Student: The target is a TfoX/Sxy family protein from a Dehalococcoidia bacterium.

Target sequence: MPKARDDYADYIADKLSGLGDVWSRAMFGGYGIFHEGLMFALISDGVLYFKVDDSNREMYEKAGSSKFGHGISYWEVPTEVFEDTARLYEWADISIKIAKAKAKKKKK

Starting minibinder: MSKLLKKLFKKSENPKDYIKIFEEFDKEKKPEYYLSDGEIIIAYEYFKKSPALPENFDKDDAKEMFKNLIEKAKKEYKKRQ

The two are predicted to dock like this:
Amino acid sequence: MPKARDDYADYIADKLSGLGDVWSRAMFGGYGIFHEGLMFALISDGVLYFKVDDSNREMYEKAGSSKFGHGISYWEVPTEVFEDTARLYEWADISIKIAKAKAKKKKK
Amino acid sequence: MSKLLKKLFKKSENPKDYIKIFEEFDKEKKPEYYLSDGEIIIAYEYFKKSPALPENFDKDDAKEMFKNLIEKAKKEYKKRQ
């Protein structure tokens, strides 16, 4: 079997498993994190990023989070959010909704 | 969808197929994303570990992740010098 995951990607998928149907997949030298077949998070160089648009960008800016690479669509999950399971789930749910909304627009 | 993005969704066992894809990507991008032969080899090593992307994968996400892969390959190449 090829190595498709590392320990951190497994850990994150398990940590978020309460959201239902969460899994990870190796991609582009990192990992994508999926809910119901749509990517809402990614891991690059051991750092977890959540999907962001205008609806949730201010939350990340106020926390002082960094953007993934040179893009604008994924921002680092703040340590205080990561360490608070209730907040982690709230922020993840927003990113899941962003991914679902974007997928619906493509079909219309 | 660009022909380059469609090629990225089609997995191949031949490294030369991927080198050509990355070279075509460079020709469509600003010079700062241009890859040398050494950088292309490292970018291929990262990419070949990825399974094929789902057909309906978000193209904006794919572009952001691919750009990051290019940057990682350039940094790794420089580190090895």
């Amino acid at each position: 079997m090829p190595k498709a995951r590392d320990d951190y990607a497994d850990y994150i998928a398990d940590k978020l498993s309460g959201l239902g149907d969460v899994w990870s997949r190796a991609m582009f030298g990192g990992y994508g994190i999926f809910h119901e077949g749509l990517m809402f998070a990614l891991i690059s160089d051991g750092v977890l990023y959540f999907k962001v648009d205008d609806s949730n960008r201010e939350m990340y800016e106020k926390a002082g989070s960094s953007k993934f690479g040179h893009g604008i669509s994924y921002w680092e999950v703040p340590t205080e959010v990561f360490e608070d399971t209730a907040r982690l789930y709230e922020w993840a749910d927003i990113s899941i909704k962003i991914a679902k909304a974007k997928a619906k627009k493509k079909k219309k | 969808m660009s022909k380059l993005l469609k090629k990225l969704f089609k997995k191949s066992e031949n490294p030369k197929d991927y080198i050509k894809i990355f070279e075509e990507f460079d020709k469509e991008k600003k010079p700062e994303y241009y890859l040398s032969d050494g950088e292309i080899i490292i970018a291929y090593e990262y990419f070949k570990k990825s399974p094929a992307l789902p057909e309906n994968f978000d193209k904006d996400d794919a572009k952001e992740m691919f750009k990051n892969l290019i940057e990682k390959a350039k940094k790794e190449y420089k580190k090895r010098q």

Tutor: All structures and effects on binding here are computed predictions, presumably sensible estimates, but not measurements.

Student: What does P15->L do in the binder?

Tutor: Predicted affinity is about the same. Neither proline nor leucine at this loop position keeps in touch with the target. Elsewhere, binder D60 settles against target K102, while binder S50 leaves target M27. The starting design remains the parent, the one we build on.

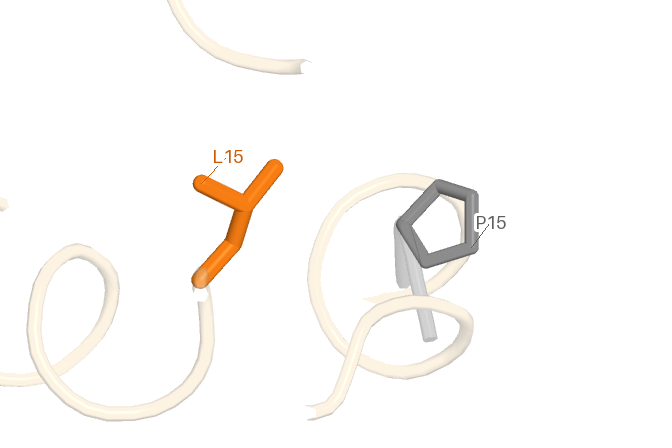
P15->L, with the old binder overlaid on the new pose, the old side chain gray and the new one orange; target residues, blue in other close-ups, are too distant to draw. Here and below, any dashes link polar atoms that lie close in one sampled model; some don't hold up in repeat predictions, and the text doesn't count them.

Student: What about E64->L with F66->M, in the binder's fourth helix?

Tutor: This mutant ranks higher and becomes the parent. E64 lies against target G71 and S73 and hydrogen-bonds to S73, whereas leucine rests on target F68. Methionine at 66 meets target F28, as phenylalanine does. A nonpolar contact with the F68 ring may be worth more than hydrogen bonds that compete with water, but the two substitutions' effects cannot be separated.

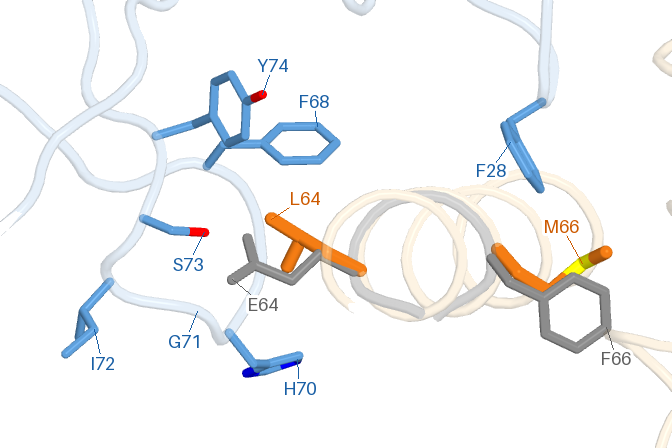
E64->L and F66->M, with target residues including F28, F68, G71 and S73.

Student: And P15->L on this parent?

Tutor: Now it gives a predicted gain and is kept. Residue 15 still has no lasting target contact. Binder P54 picks up target M27, and binder K72 loses its hydrogen bond to the backbone of target G29. The effect may be indirect; these contacts don't clearly explain it.

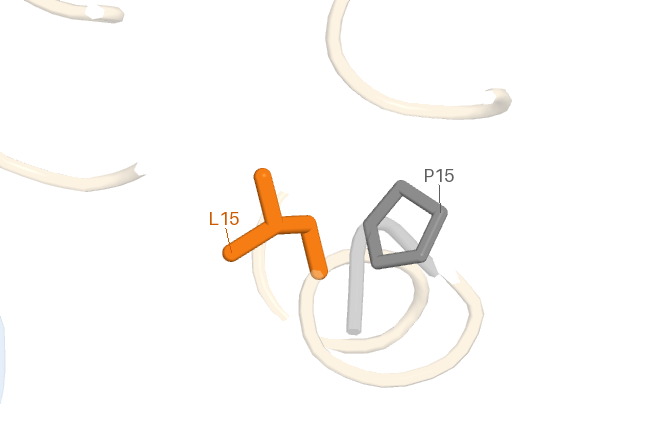
P15->L, with no target residue near enough to draw.

Student: How does D58->P fare, in the loop before the fourth helix?

Tutor: Predicted affinity is lower, so D58 stays. Aspartate lies against target K102 and forms a salt bridge with it, while proline only grazes target K106. Removing a negative charge beside these lysines probably hurts, and proline may also constrain the loop.

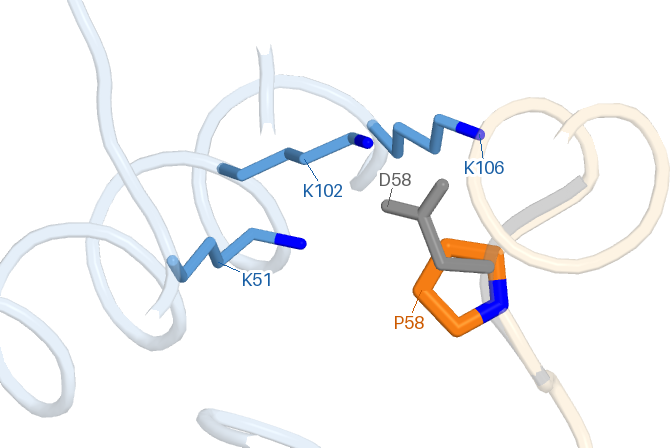
D58->P, with target K51, K102 and K106.

Student: What happens with I19->E, K48->R and F57->M together?

Tutor: The mutant ranks higher, and all three carry forward. Positions 19 and 48 have no persistent target contact before or after. In the loop, methionine at 57 takes over phenylalanine's contacts with target M27, F34 and M39. Binder P54 gains target W23, and binder A62 reaches target F28 as binder F47 loses it. A flexible side chain may fit this nonpolar patch better, though no single substitution can take the credit.

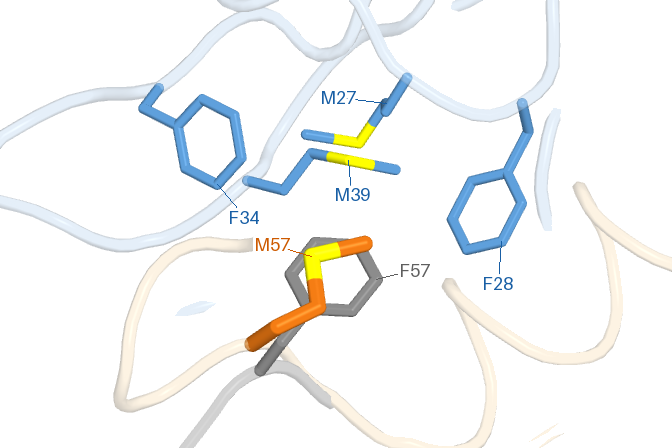
F57->M, with target M27, F28, F34 and M39.

Student: Back in the fourth helix, what does N68->H do?

Tutor: It brings a predicted loss, so the parent keeps N68. Both side chains hydrogen-bond to target S44 and touch target F68, so the contacts don't explain the difference. Perhaps the bulkier ring fits less comfortably.

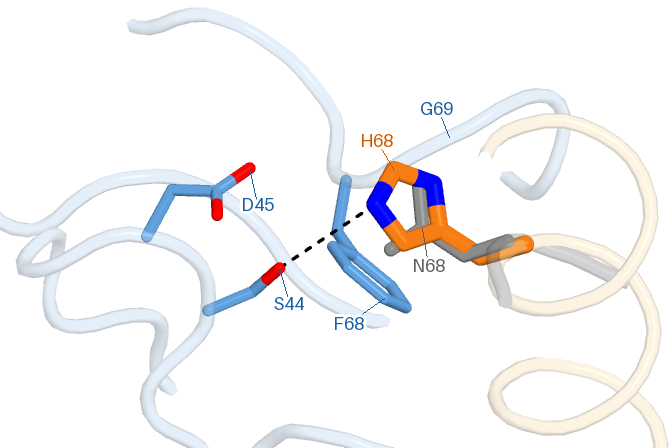
N68->H, with target S44, D45, F68 and G69.

Student: Suppose N68->H comes with L69->F and E71->I?

Tutor: Predicted affinity is far lower, and the set is dropped. Histidine keeps target S44 and F68 and adds G69. Phenylalanine at 69 extends beyond leucine's partner, target F28, to G29 and G30. Isoleucine rests on target H70, which glutamate only brushes.

Meanwhile, binder Y18 loses its hydrogen bond to the backbone of target F28, and binder S50 gains one. Binder I21 leaves that phenylalanine, and binder L53 leaves target M27. Extra bulk may disturb the fit here despite the added contacts.

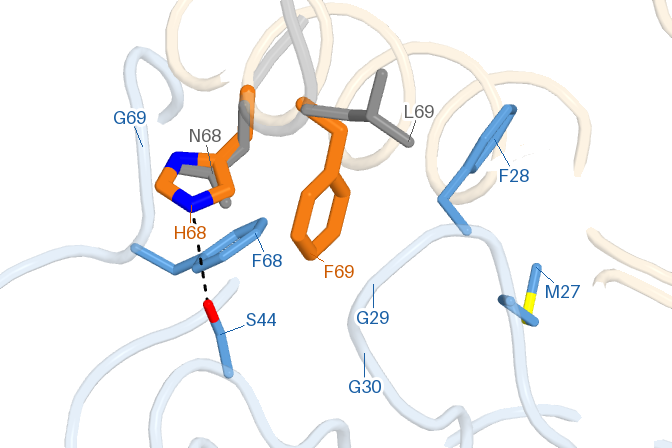
N68->H and L69->F, with target residues including F28, G29, G30, S44 and F68.

Student: And E71->I alone?

Tutor: It ranks lower and isn't kept. Isoleucine again makes fuller contact with target H70, and binder Y18 again loses its hydrogen bond to target F28, which may outweigh that. Since N68->H and E71->I each rank lower alone, we cannot pin the triple mutant's large loss solely on L69->F.

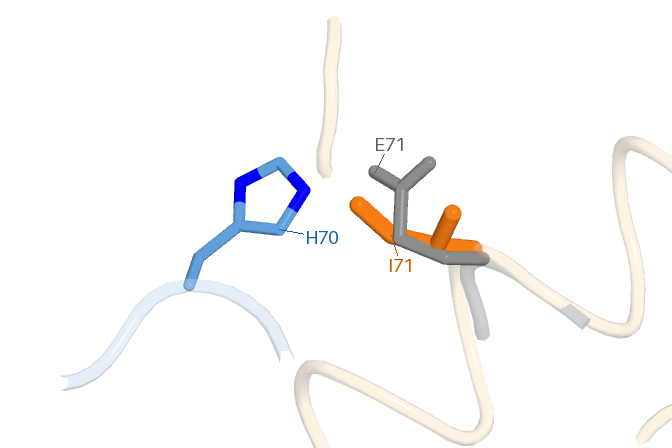
E71->I, with target H70.

Student: What about F47->V, in the binder's third helix?

Tutor: Predicted affinity is higher, making this the new parent. F47 has no stable target contact in the previous parent, but the smaller valine touches target F28. Binder S50 also gains target A26, binder M57 gains target F28, and binder L64 gains target Y74, although binder D58 loses a salt bridge to target K106. Removing bulk plausibly lets the surfaces sit closer.

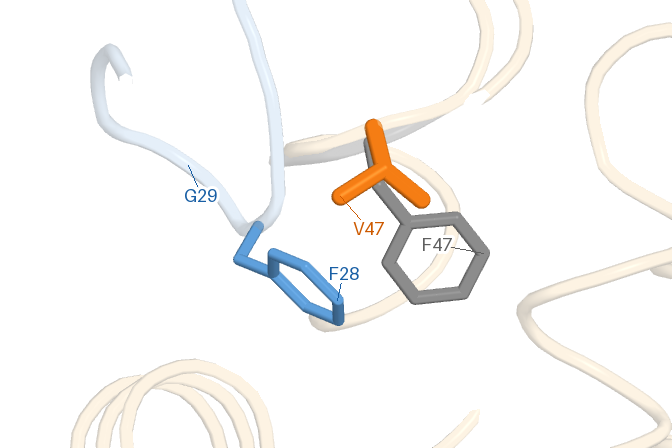
F47->V, with target F28 and G29.

Student: How does D58->E compare?

Tutor: It ranks about level, and D58 stays. Glutamate still lies against target K102, but without the salt bridge. That particular bridge therefore seems dispensable, and proline's predicted loss may reflect missing charge, reduced contact or a stiffer backbone.

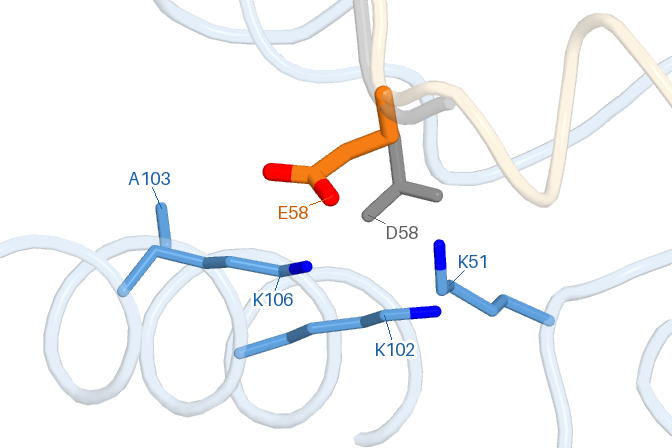
D58->E, with target K51, K102, A103 and K106.

Student: What does M65->T do in the fourth helix?

Tutor: It causes a large predicted loss, so M65 remains. Methionine spans target M27, F28, M39 and L42, whereas the short, polar threonine reaches only M27 and F28, probably leaving a hydrophobic pocket underfilled. Target F28 also loses the hydrogen bond from binder Y18 and contact with binder I21. Binder S50 shifts from target A26 to F28, and binder K72 settles against target G29, evidently without making up the difference.

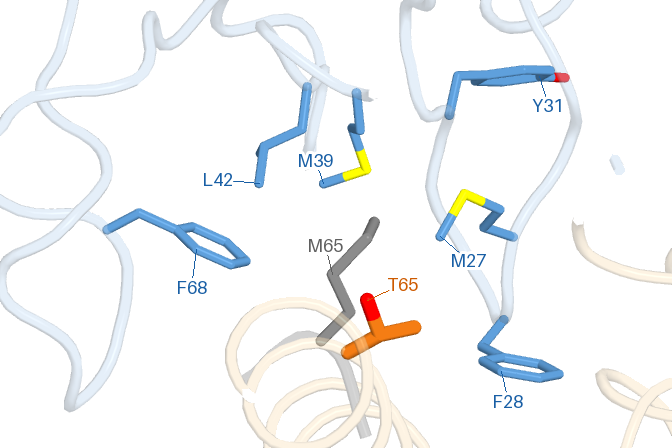
M65->T, with target residues including M27, F28, M39 and L42.

Student: And D61->E, a turn earlier?

Tutor: Predicted affinity is essentially unchanged, and the parent stands. Either acid forms a salt bridge with target K51, hydrogen-bonds to target Y74 and lies against target M39 and Y74. A few contacts elsewhere drop away, including binder M57 with target M39, but the site seems to tolerate the extra length.

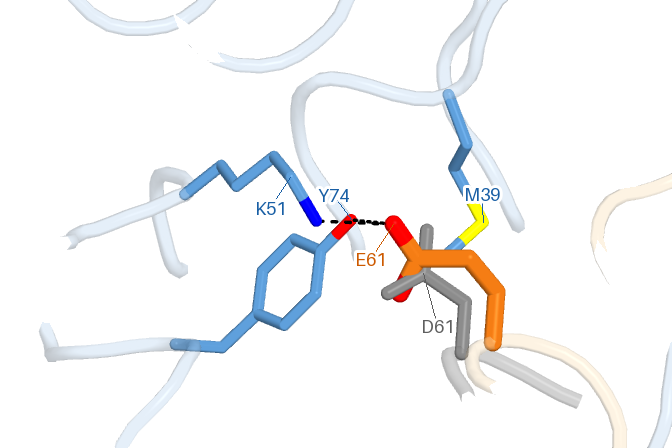
D61->E, with target M39, K51 and Y74.

Student: What about its neighbour, A62->M?

Tutor: There is no clear predicted gain or loss, so alanine stays. Both residues touch target F28, while binder M57 loses that contact in the mutant. The longer side chain seems to fit without finding a new partner.

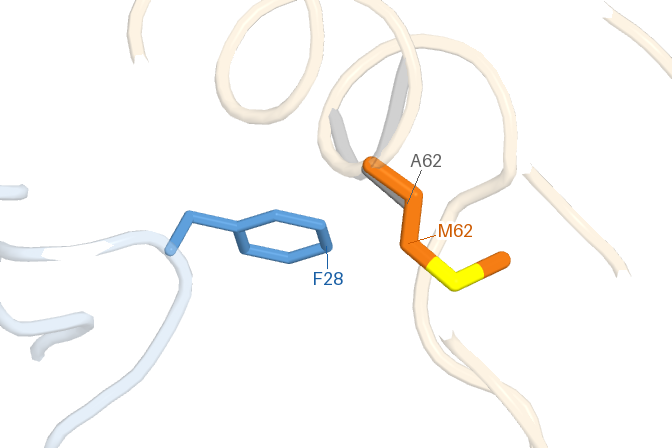
A62->M, with target F28.

Student: What if A62->M is combined with L64->E and M65->L?

Tutor: That mutant ranks far lower and is set aside. Position 62 still meets target F28. Glutamate at 64 trades target F68 and Y74 for G71 and S73. Leucine at 65 holds target M27, F28 and M39 but misses L42. Once more, target F28 loses binder I21, and binder S50 replaces Y18 as its hydrogen-bond partner.

Because A62->M is neutral alone, suspicion falls on the other two. Losing target L42 echoes the threonine mutant, but the effects of 64 and 65 aren't separated here.

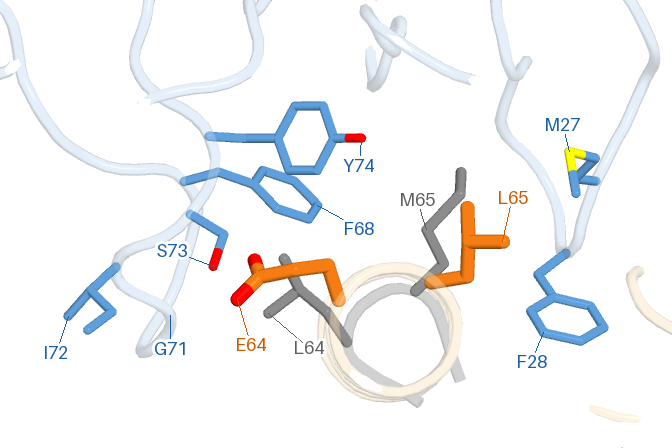
M65->L and L64->E, with target residues including M27, F28, F68, S73 and Y74.

Student: How does I21->A turn out, in the binder's second helix?

Tutor: Predicted affinity is lower, so I21 is retained. Isoleucine reaches target F28, while alanine makes no consistent target contact, and binder P54 also loses target W23. This suggests that covering the F28 ring from the second helix matters.

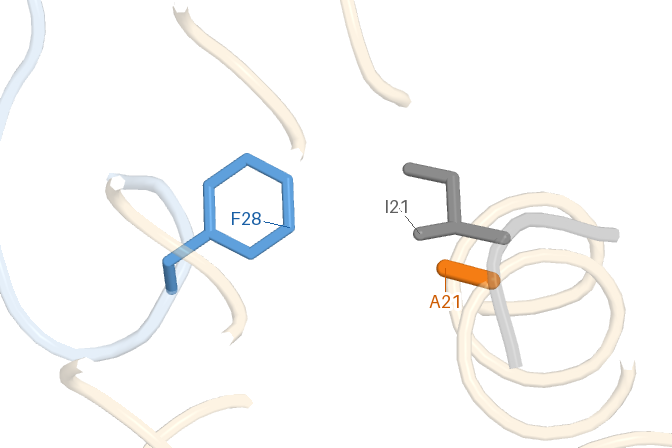
I21->A, with target F28.

Student: And L53->F, M66->Q and K72->R together?

Tutor: The predicted loss is large, and none is kept. Phenylalanine at loop position 53 retains target M27 and F28. Glutamine at 66 still touches target F28, but puts a polar amide by the ring. Arginine at 72 keeps the hydrogen bond to the backbone of target G29 and leans on that residue, yet loses lysine's salt bridge to target D45 and approaches the positive target R5. Repulsion, polarity and crowding could each contribute.

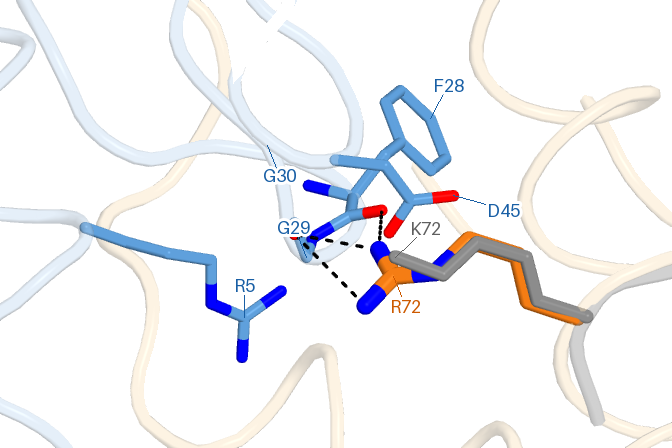
K72->R, with target R5, F28, G29, G30 and D45.

Student: Which design ranks highest overall?

Tutor: The current parent, carrying P15->L, I19->E, F47->V, K48->R, F57->M, E64->L and F66->M. It ranks far higher than the start, and its interface is predicted with confidence.

Final sequence: MSKLLKKLFKKSENLKDYEKIFEEFDKEKKPEYYLSDGEIIIAYEYVRKSPALPENMDKDDAKLMMKNLIEKAKKEYKKRQ

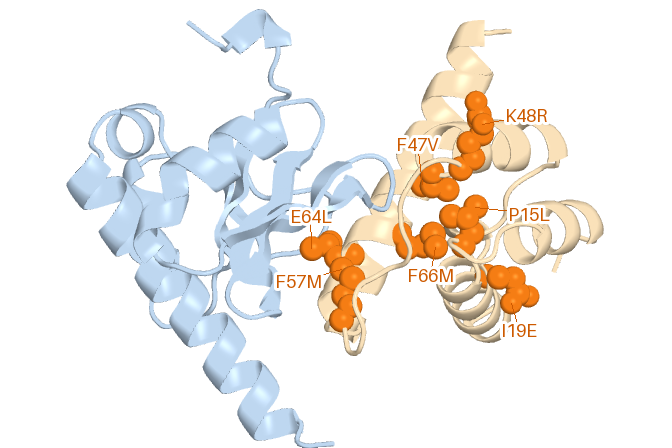
The final complex, with the target pale blue, the binder pale orange and side chains that differ from the start as orange spheres.

Student: So what does this target want from a binder?

Tutor: The predictions favor a close hydrophobic fit around target F28, supplied by binder Y18, I21, V47, L53, M57, A62, M65, M66 and L69. Methionine at 65, reaching target M39 and L42, has the strongest support. Isoleucine is preferred to alanine at 21, and valine to phenylalanine at 47. Leucine at 64 appears to suit target F68 and Y74, though it, like methionine at 57 and 66, is only judged alongside other substitutions.

Around that core, the predictions favor matched polar groups: acids at binder 58 and 61 facing target K102 and K51, asparagine at 68 for target S44, glutamate at 71 by target H70, and probably lysine at 72 for target D45. The hydrogen bond from binder Y18 to the backbone of target F28 looks worth preserving, since several lower-ranking mutants lose it.

They argue against a short polar residue at binder 65, proline at 58, histidine at 68 and isoleucine at 71. More tentatively, they disfavor bulky rings at 53 and 69, polar residues at 64 and 66, and a positive charge that strays toward target R5.